# Designing a minibinder against an IS630 family transposase

The target is an IS630 family transposase from Neisseriaceae, or possibly one domain of it.

Target sequence: MRFYKKMGYQMVYIDESGFAQTVHRPKGYAPIGRRCYATYDWQIRKQTNAIGALLNGRLFTVALFHHTINRAVFIQWLKEDLIPKLNKKSVLIMDNARFHVGEEIRQLVAQSGHKLLYLPAYSPDLNPIEQYWAYAKNTRRKYMISDIEILFDRYL

Starting minibinder sequence: MYPDNLKFLKEFIKRQRAIPGRKVEYNVIEKKGRPYVRVNLTDELVVPLLLEGRRFILIFDKPPKQ

Backbone model:
Amino acid sequence: MRFYKKMGYQMVYIDESGFAQTVHRPKGYAPIGRRCYATYDWQIRKQTNAIGALLNGRLFTVALFHHTINRAVFIQWLKEDLIPKLNKKSVLIMDNARFHVGEEIRQLVAQSGHKLLYLPAYSPDLNPIEQYWAYAKNTRRKYMISDIEILFDRYL
Amino acid sequence: MYPDNLKFLKEFIKRQRAIPGRKVEYNVIEKKGRPYVRVNLTDELVVPLLLEGRRFILIFDKPPKQ
Repeated sequence: MRFYKKMGYQMVYIDESGFAQTVHRPKGYAPIGRRCYATYDWQIRKQTNAIGALLNGRLFTVALFHHTINRAVFIQWLKEDLIPKLNKKSVLIMDNARFHVGEEIRQLVAQSGHKLLYLPAYSPDLNPIEQYWAYAKNTRRKYMISDIEILFDRYL
Repeated sequence: MYPDNLKFLKEFIKRQRAIPGRKVEYNVIEKKGRPYVRVNLTDELVVPLLLEGRRFILIFDKPPKQ
């Protein structure tokens, strides 16, 4: 990582995160002048998945998927979102999850003029976007944000 | 970043129109009182752009076909 940084490469950290839709269903009780009693229905009805890229400590780009993520989806995201937005040579840094690994992905990144770097397994401290997801989920919880695109558009 | 959002949208549409067999239409829609741009492709791709938004966020409702 420090080698590429010295050579002028942008360090672009990539990861995915799931955001569950939570149905809020408060239970009624007598008014008491304090916090209302609430019970969440944790029956997950729909999940939105995010693929994002962190650059210079900021969320450089994010896309939302109302379906599961597989290799074809990841390739689509690289082609349609991340790569078109990169204007400098970059190192794309990600874990070695099954759908991140493949010859098509290696060729796509190389053909775009960028480098690909896989992180070791179980190394979340080496990928700063993991901390970003934690921050995003804490922010969503704190402000009770149900709409995921509003979370990403209005917070940070 | 509003000017950048419009730039990214125009470039995205241009790339889609260059793909053979793509019928690219777009219109403004409203979701929960907010305006979005909906881009219709043969794959039923929705690309929301909040007209007041700070980010260009692509949203995909269905996975790509082969």

All the structures and binding outcomes here come from computation, and none has been measured.

## The binder's first helix and strands

What happens when the starting design, the first template, changes glutamine 16 to asparagine and tyrosine 36 to lysine?

The mutant scores far below the template. Binder Gln16, in helix 1, hydrogen bonds to target Glu80, and binder Tyr36, in strand 2, to target Glu149. The mutant cannot be placed reliably on the target, so its contacts are unknown and neither substitution can be singled out.

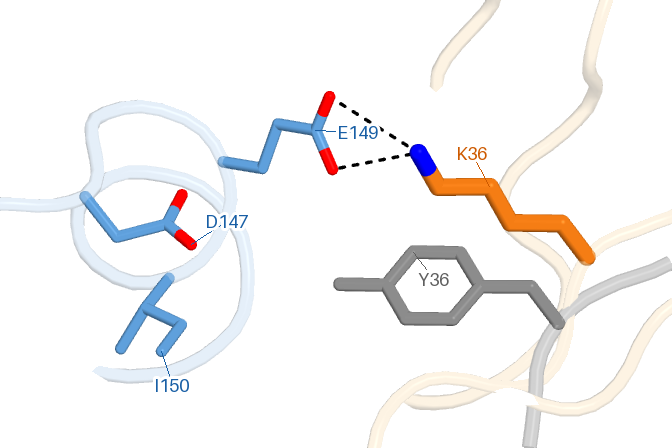
Tyrosine 36 to lysine is shown near target Asp147, Glu149 and Ile150, with the old side chain gray, the new one orange and the target's residues blue. In every panel, a dashed line is a polar contact in that particular model; some don't hold up in repeat predictions, and the text doesn't count them.

How does the binder respond to changing phenylalanine 12 to leucine and leucine 50 to asparagine?

This pair is predicted to weaken binding greatly. In the template, Phe12 of helix 1 rests against target Glu80, and Leu50 of strand 3 against target Asp153. No dependable bound structure emerges for the mutant. Both substitutions remove nonpolar surface, which may loosen either contact.

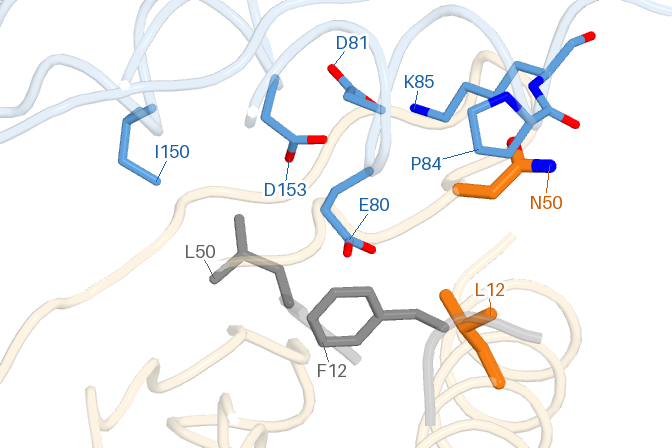
Leucine 50 to asparagine and phenylalanine 12 to leucine are laid onto the template's pose, near target residues including Glu80 and Asp153.

What follows from changing lysine 32 to threonine and isoleucine 59 to threonine?

Predicted binding weakens sharply. The template's loop residue Lys32 forms a salt bridge with target Asp147, while its Ile59, in strand 4, fits against target Leu64, His66 and Glu149. The mutant's placement is uncertain. Threonine offers neither lysine's charge nor isoleucine's hydrophobic bulk, and either loss could matter.

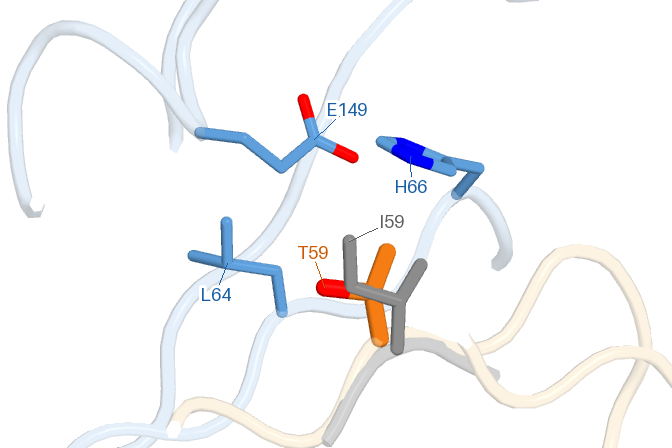
Isoleucine 59 to threonine appears beside target Leu64, His66 and Glu149.

## Strand 3 and its flanking loops

How does changing valine 47 to alanine, in binder strand 3, affect the design?

It scores below the template. Neither side chain keeps a contact with the target, and binder Arg34 gains a salt bridge to target Asp153, so the contacts do not explain the drop. Valine generally suits strands better than alanine does and may support the binder's fold.

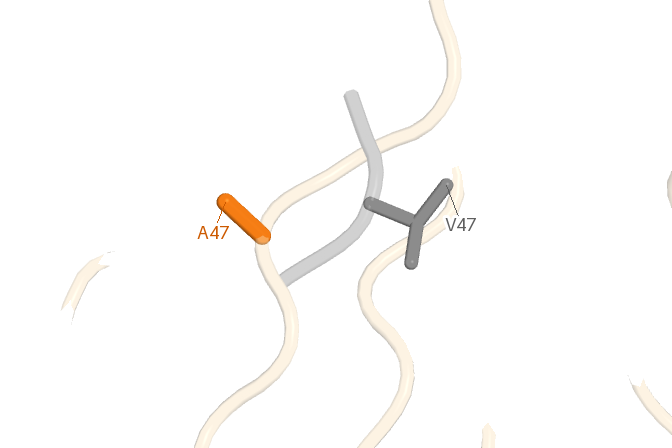
Valine 47 to alanine is shown with no target residue close enough to draw.

What comes of changing glycine 53 to asparagine, in the binder loop after strand 3?

The substitution is predicted to weaken binding severely. Gly53 only grazes target Asp153, and with asparagine there is no trustworthy model of the complex. Glycine permits backbone angles that most residues resist, so the loop may depend on that freedom or lack room for a side chain.

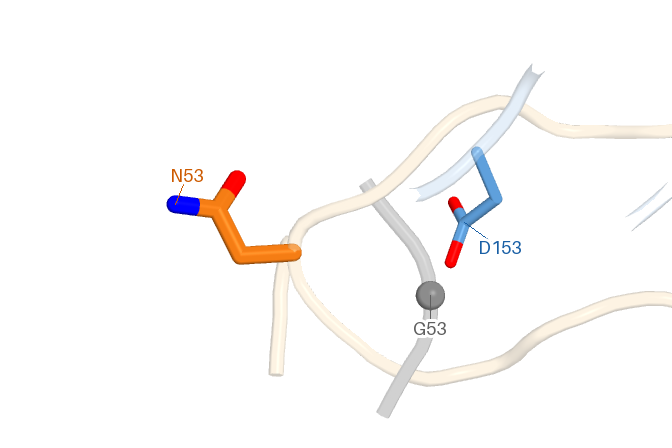
Glycine 53 to asparagine is laid onto the template's pose beside target Asp153.

Where does the design land after changing glutamate 44 to aspartate, in the binder loop before strand 3?

It scores above the template and takes its place. The side chain keeps its negative charge and shortens by a carbon. Neither version makes lasting contact with the target, leaving the gain unexplained.

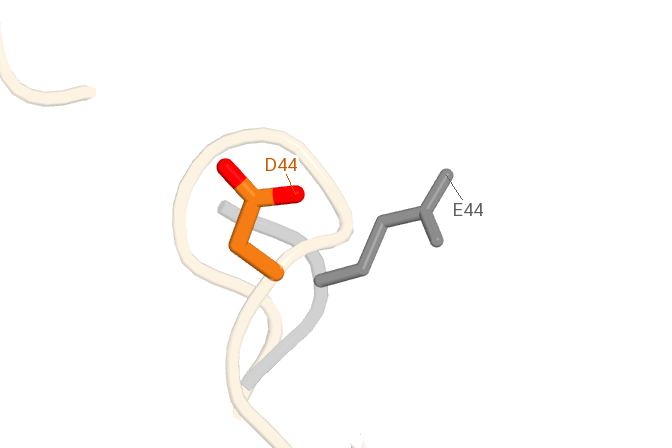
Glutamate 44 to aspartate appears with no target residue in drawing range.

What is the effect of changing proline 48 to glutamate, within binder strand 3?

This is predicted to strengthen binding greatly, and the template now carries Asp44 and Glu48. Position 48 has no stable target contact before or after. A salt bridge to target Glu149 passes from binder Lys31 to binder Lys32, and binder Leu58 stops packing against target Glu80 and Asp81. These shifts do not clearly explain the gain. Proline lacks a backbone amide hydrogen, so replacing it may allow a more regular strand.

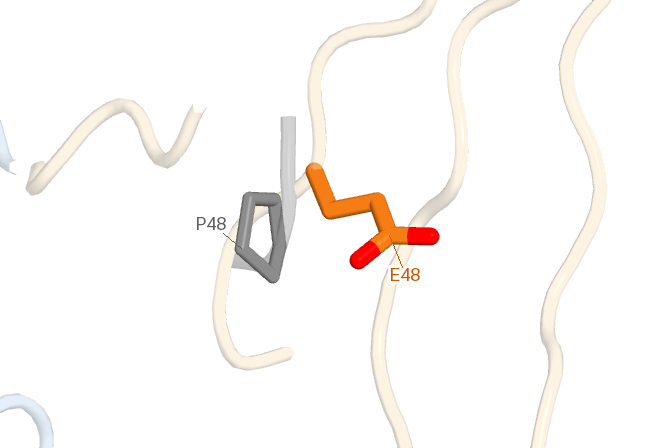
Proline 48 to glutamate is shown with no target residue near enough to include.

## Helix 1 and the stretch from strand 3 to strand 4

How does a mutant changing phenylalanine 8 to leucine and arginine 55 to leucine compare?

It scores below the template. In binder helix 1, Leu8 touches target Lys85 as Phe8 does. The binder's loop residue Arg55 lies against target Leu59 and hydrogen bonds to the backbone of target Leu59, Phe152 and Leu156. Leucine keeps only this position's own backbone bond to target Asp153, and the bridge from binder Lys32 to target Glu149 also goes. Losing arginine's hydrogen bond donors is a plausible cause, though it is not tested alone.

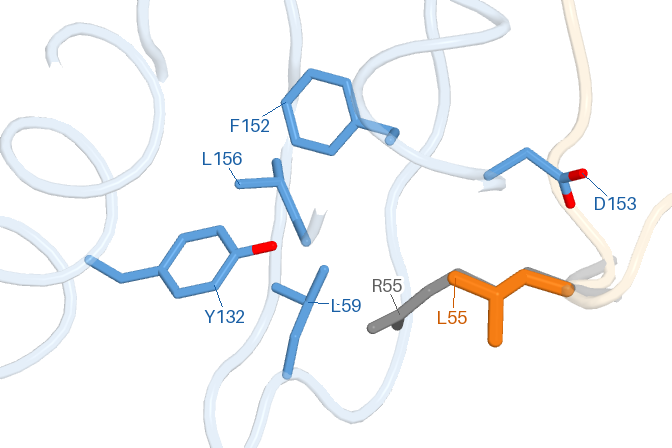
Arginine 55 to leucine appears among target Leu59, Tyr132, Phe152, Asp153 and Leu156.

What about changing phenylalanine 56 to proline and aspartate 61 to glutamate?

Together they are predicted to weaken binding. In the binder loop, Pro56 retains Phe56's packing and backbone hydrogen bond with target Lys85. In binder strand 4, Asp61 brushes target His66 and His67, whereas Glu61 settles against His66. However, binder Arg55 loses its packing with target Leu59 and its bond to target Phe152. Proline's rigid ring may disturb its neighbour, although either substitution could be responsible.

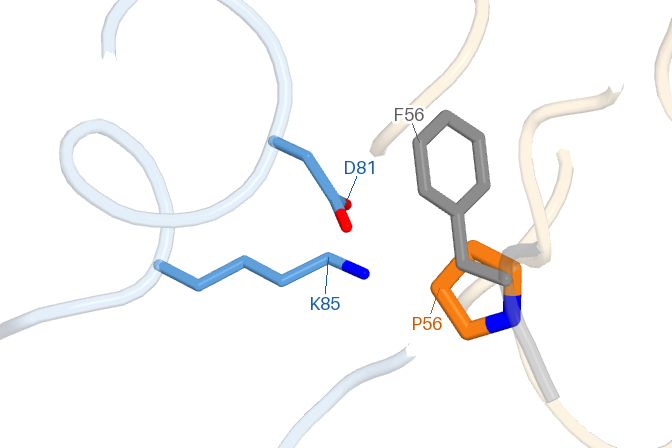
Phenylalanine 56 to proline is shown beside target Asp81 and Lys85.

What does changing glutamine 16 to asparagine do on its own?

The mutant scores below the template. Binder Gln16 hydrogen bonds to target Glu80, which Asn16 hardly reaches, and new contacts from binder Pro64 to target Ala72 and Gln76 do not compensate. Both side chains end in an amide, so length probably matters, in keeping with the earlier mutant containing Asn16.

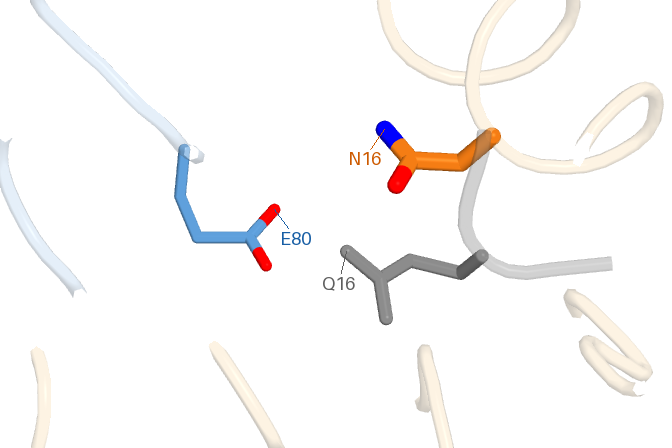
Glutamine 16 to asparagine appears next to target Glu80.

How does the design fare on changing isoleucine 57 to tryptophan and lysine 62 to tyrosine?

Modelled binding becomes much weaker. The template's loop residue Ile57 nestles among target Val62, Leu64, Phe152 and Asp153, and its Lys62, in strand 4, makes a backbone hydrogen bond to target His67. The mutant finds no convincing position. Tryptophan may be too large for this mostly hydrophobic site, but tyrosine could also contribute.

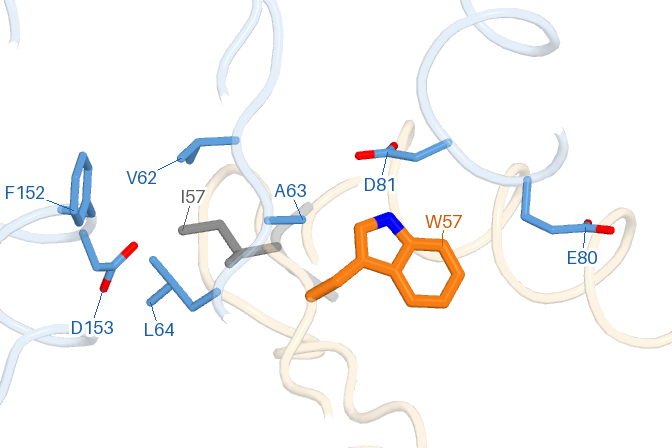
Isoleucine 57 to tryptophan is shown with target residues including Val62, Leu64, Phe152 and Asp153.

What results from changing phenylalanine 12 to asparagine?

This mutant scores far below the template. Binder Phe12 leans on target Glu80, while Asn12 holds no consistent contact. Binder Arg15 also loses its salt bridge and hydrogen bond with that glutamate, and binder Arg55 its packing with target Leu59. Binder Leu45 and Leu58 gain contacts with target Gln76 and Asp81, respectively, without making up the loss. The aromatic ring may seat helix 1, which would also fit the earlier mutant containing Leu12.

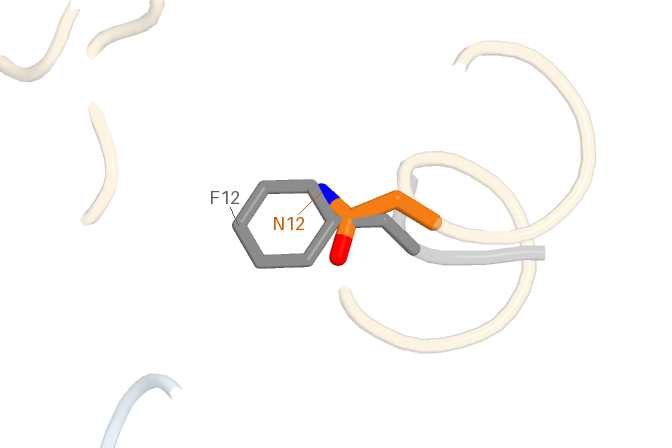
Phenylalanine 12 to asparagine is shown with the old binder laid onto the new pose and no target residue close enough to draw.

What is predicted for changing leucine 50 to valine?

Binding is predicted to weaken greatly. Binder Leu50 presses against target Asp153, which Val50 only skims. Binder Arg34 gains a salt bridge to target Glu149, and binder Pro64 a contact with target Ala72, but these do not offset the decline. Valine is hydrophobic but shorter, while the asparagine tried earlier is polar, suggesting that the position needs both reach and nonpolar character.

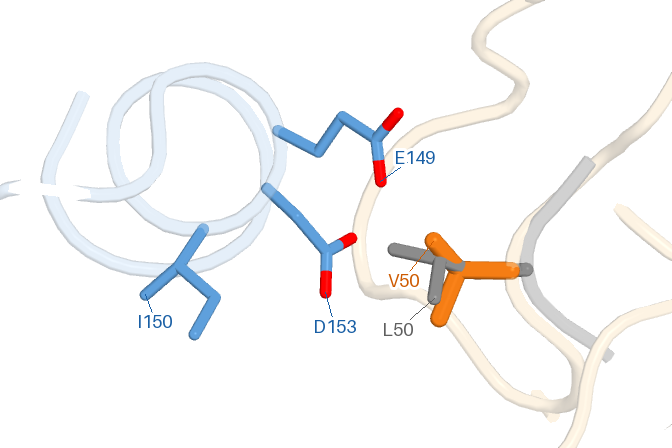
Leucine 50 to valine appears near target Glu149, Ile150 and Asp153.

## The loops around strand 4, and helix 1

How does changing proline 64 to tyrosine, in the binder's tail, turn out?

The mutant scores below the template. Pro64 sits against target Val73, whereas Tyr64 finds no lasting partner. Binder Lys62 and Pro63 lose their hydrogen bond and packing, respectively, with target His67, and binder Lys32 loses its bridge to target Glu149. Proline's stiffness may hold the tail against the target.

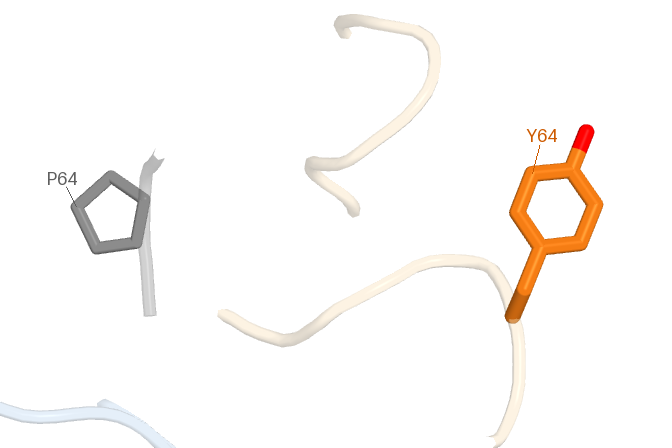
Proline 64 to tyrosine is shown with the old binder laid onto the new pose and no target residue in drawing range.

What happens on changing glutamate 52 to tryptophan and lysine 62 to glutamine?

The pair scores far below the template. Binder loop residue Glu52 scarcely meets target Arg154, while Trp52 packs against target Leu59 and Val62 and hydrogen bonds to the backbone of target Phe152. Binder Gln62 preserves the backbone bond to target His67.

Elsewhere, binder Arg54 loses its backbone bond to target Asp153, binder Arg34 leaves target Ile150, and binder Glu48 approaches the similarly charged target Glu149. Despite new salt bridges from binder Lys31 and Arg34, the rearrangement may cost more than it gains. Neither substitution is isolated as the cause.

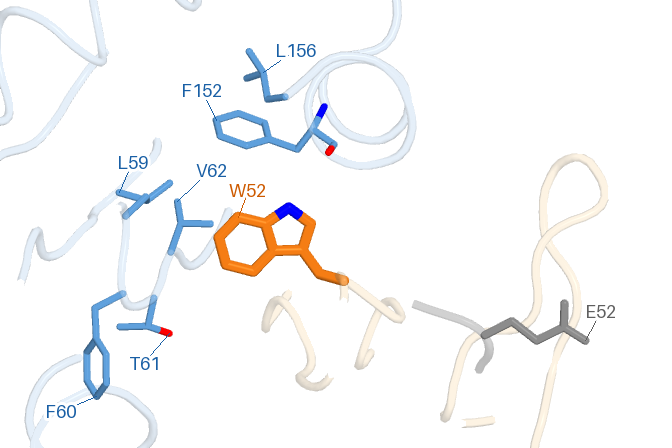
Glutamate 52 to tryptophan appears near target residues including Leu59, Val62 and Phe152, with the old binder laid onto the new pose.

What is the outcome of changing phenylalanine 8 to leucine and proline 63 to tyrosine?

The combination is predicted to strengthen binding and becomes the template. Binder Leu8 retains the contact with target Lys85. In the binder's tail, Tyr63 gives up Pro63's packing against target His67, and Lys62 loses its backbone bond to that histidine. The contacts do not account for the gain, and neither substitution earns sole credit.

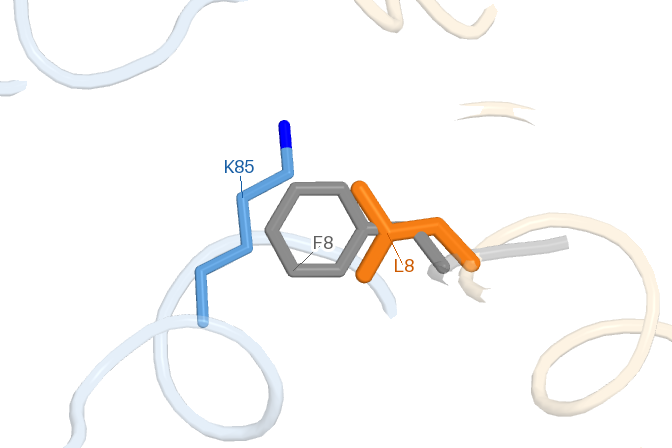
Phenylalanine 8 to leucine is shown beside target Lys85.

## The whole interface

The best design combines phenylalanine 8 to leucine, glutamate 44 to aspartate, proline 48 to glutamate and proline 63 to tyrosine. It scores far above the start, with a confidently predicted interface.

Final sequence: MYPDNLKLLKEFIKRQRAIPGRKVEYNVIEKKGRPYVRVNLTDDLVVELLLEGRRFILIFDKYPKQ

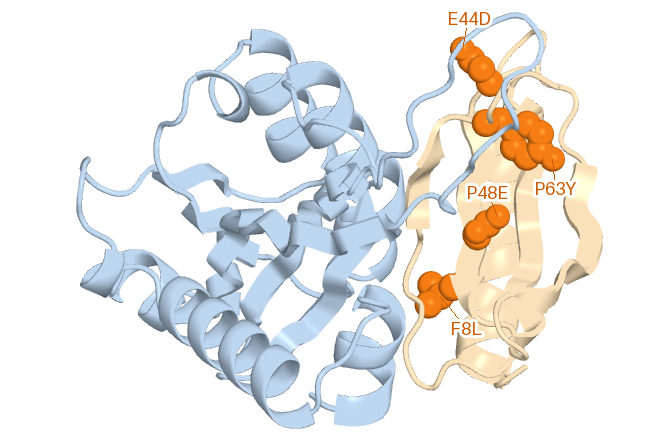
The final complex shows the target in pale blue and the binder in pale orange, with side chains that differ from the start as orange spheres.

The predictions favor a binder whose Leu58 and Phe60 pair backbone to backbone with target Leu64 and His66, supported by hydrophobic side chains at binder Ile57 and Ile59. Around target Glu80, they favor the binder's aromatic Phe12, positive Arg15 and long amide Gln16. Along target Asp147 to Asp153, the preferred binder offers nonpolar Leu50, positive Lys32 and Arg34, and hydrogen bond donors at Tyr36 and Arg55, although several of these roles rest only on modelled contacts or paired substitutions.

Elsewhere in the binder, the predictions favor Asp44, Val47, Gly53, Pro64 and especially glutamate over proline at position 48. They argue against shortening Gln16 or Leu50, replacing Phe12 with a small polar residue and, less certainly, introducing tryptophan at position 52 or 57.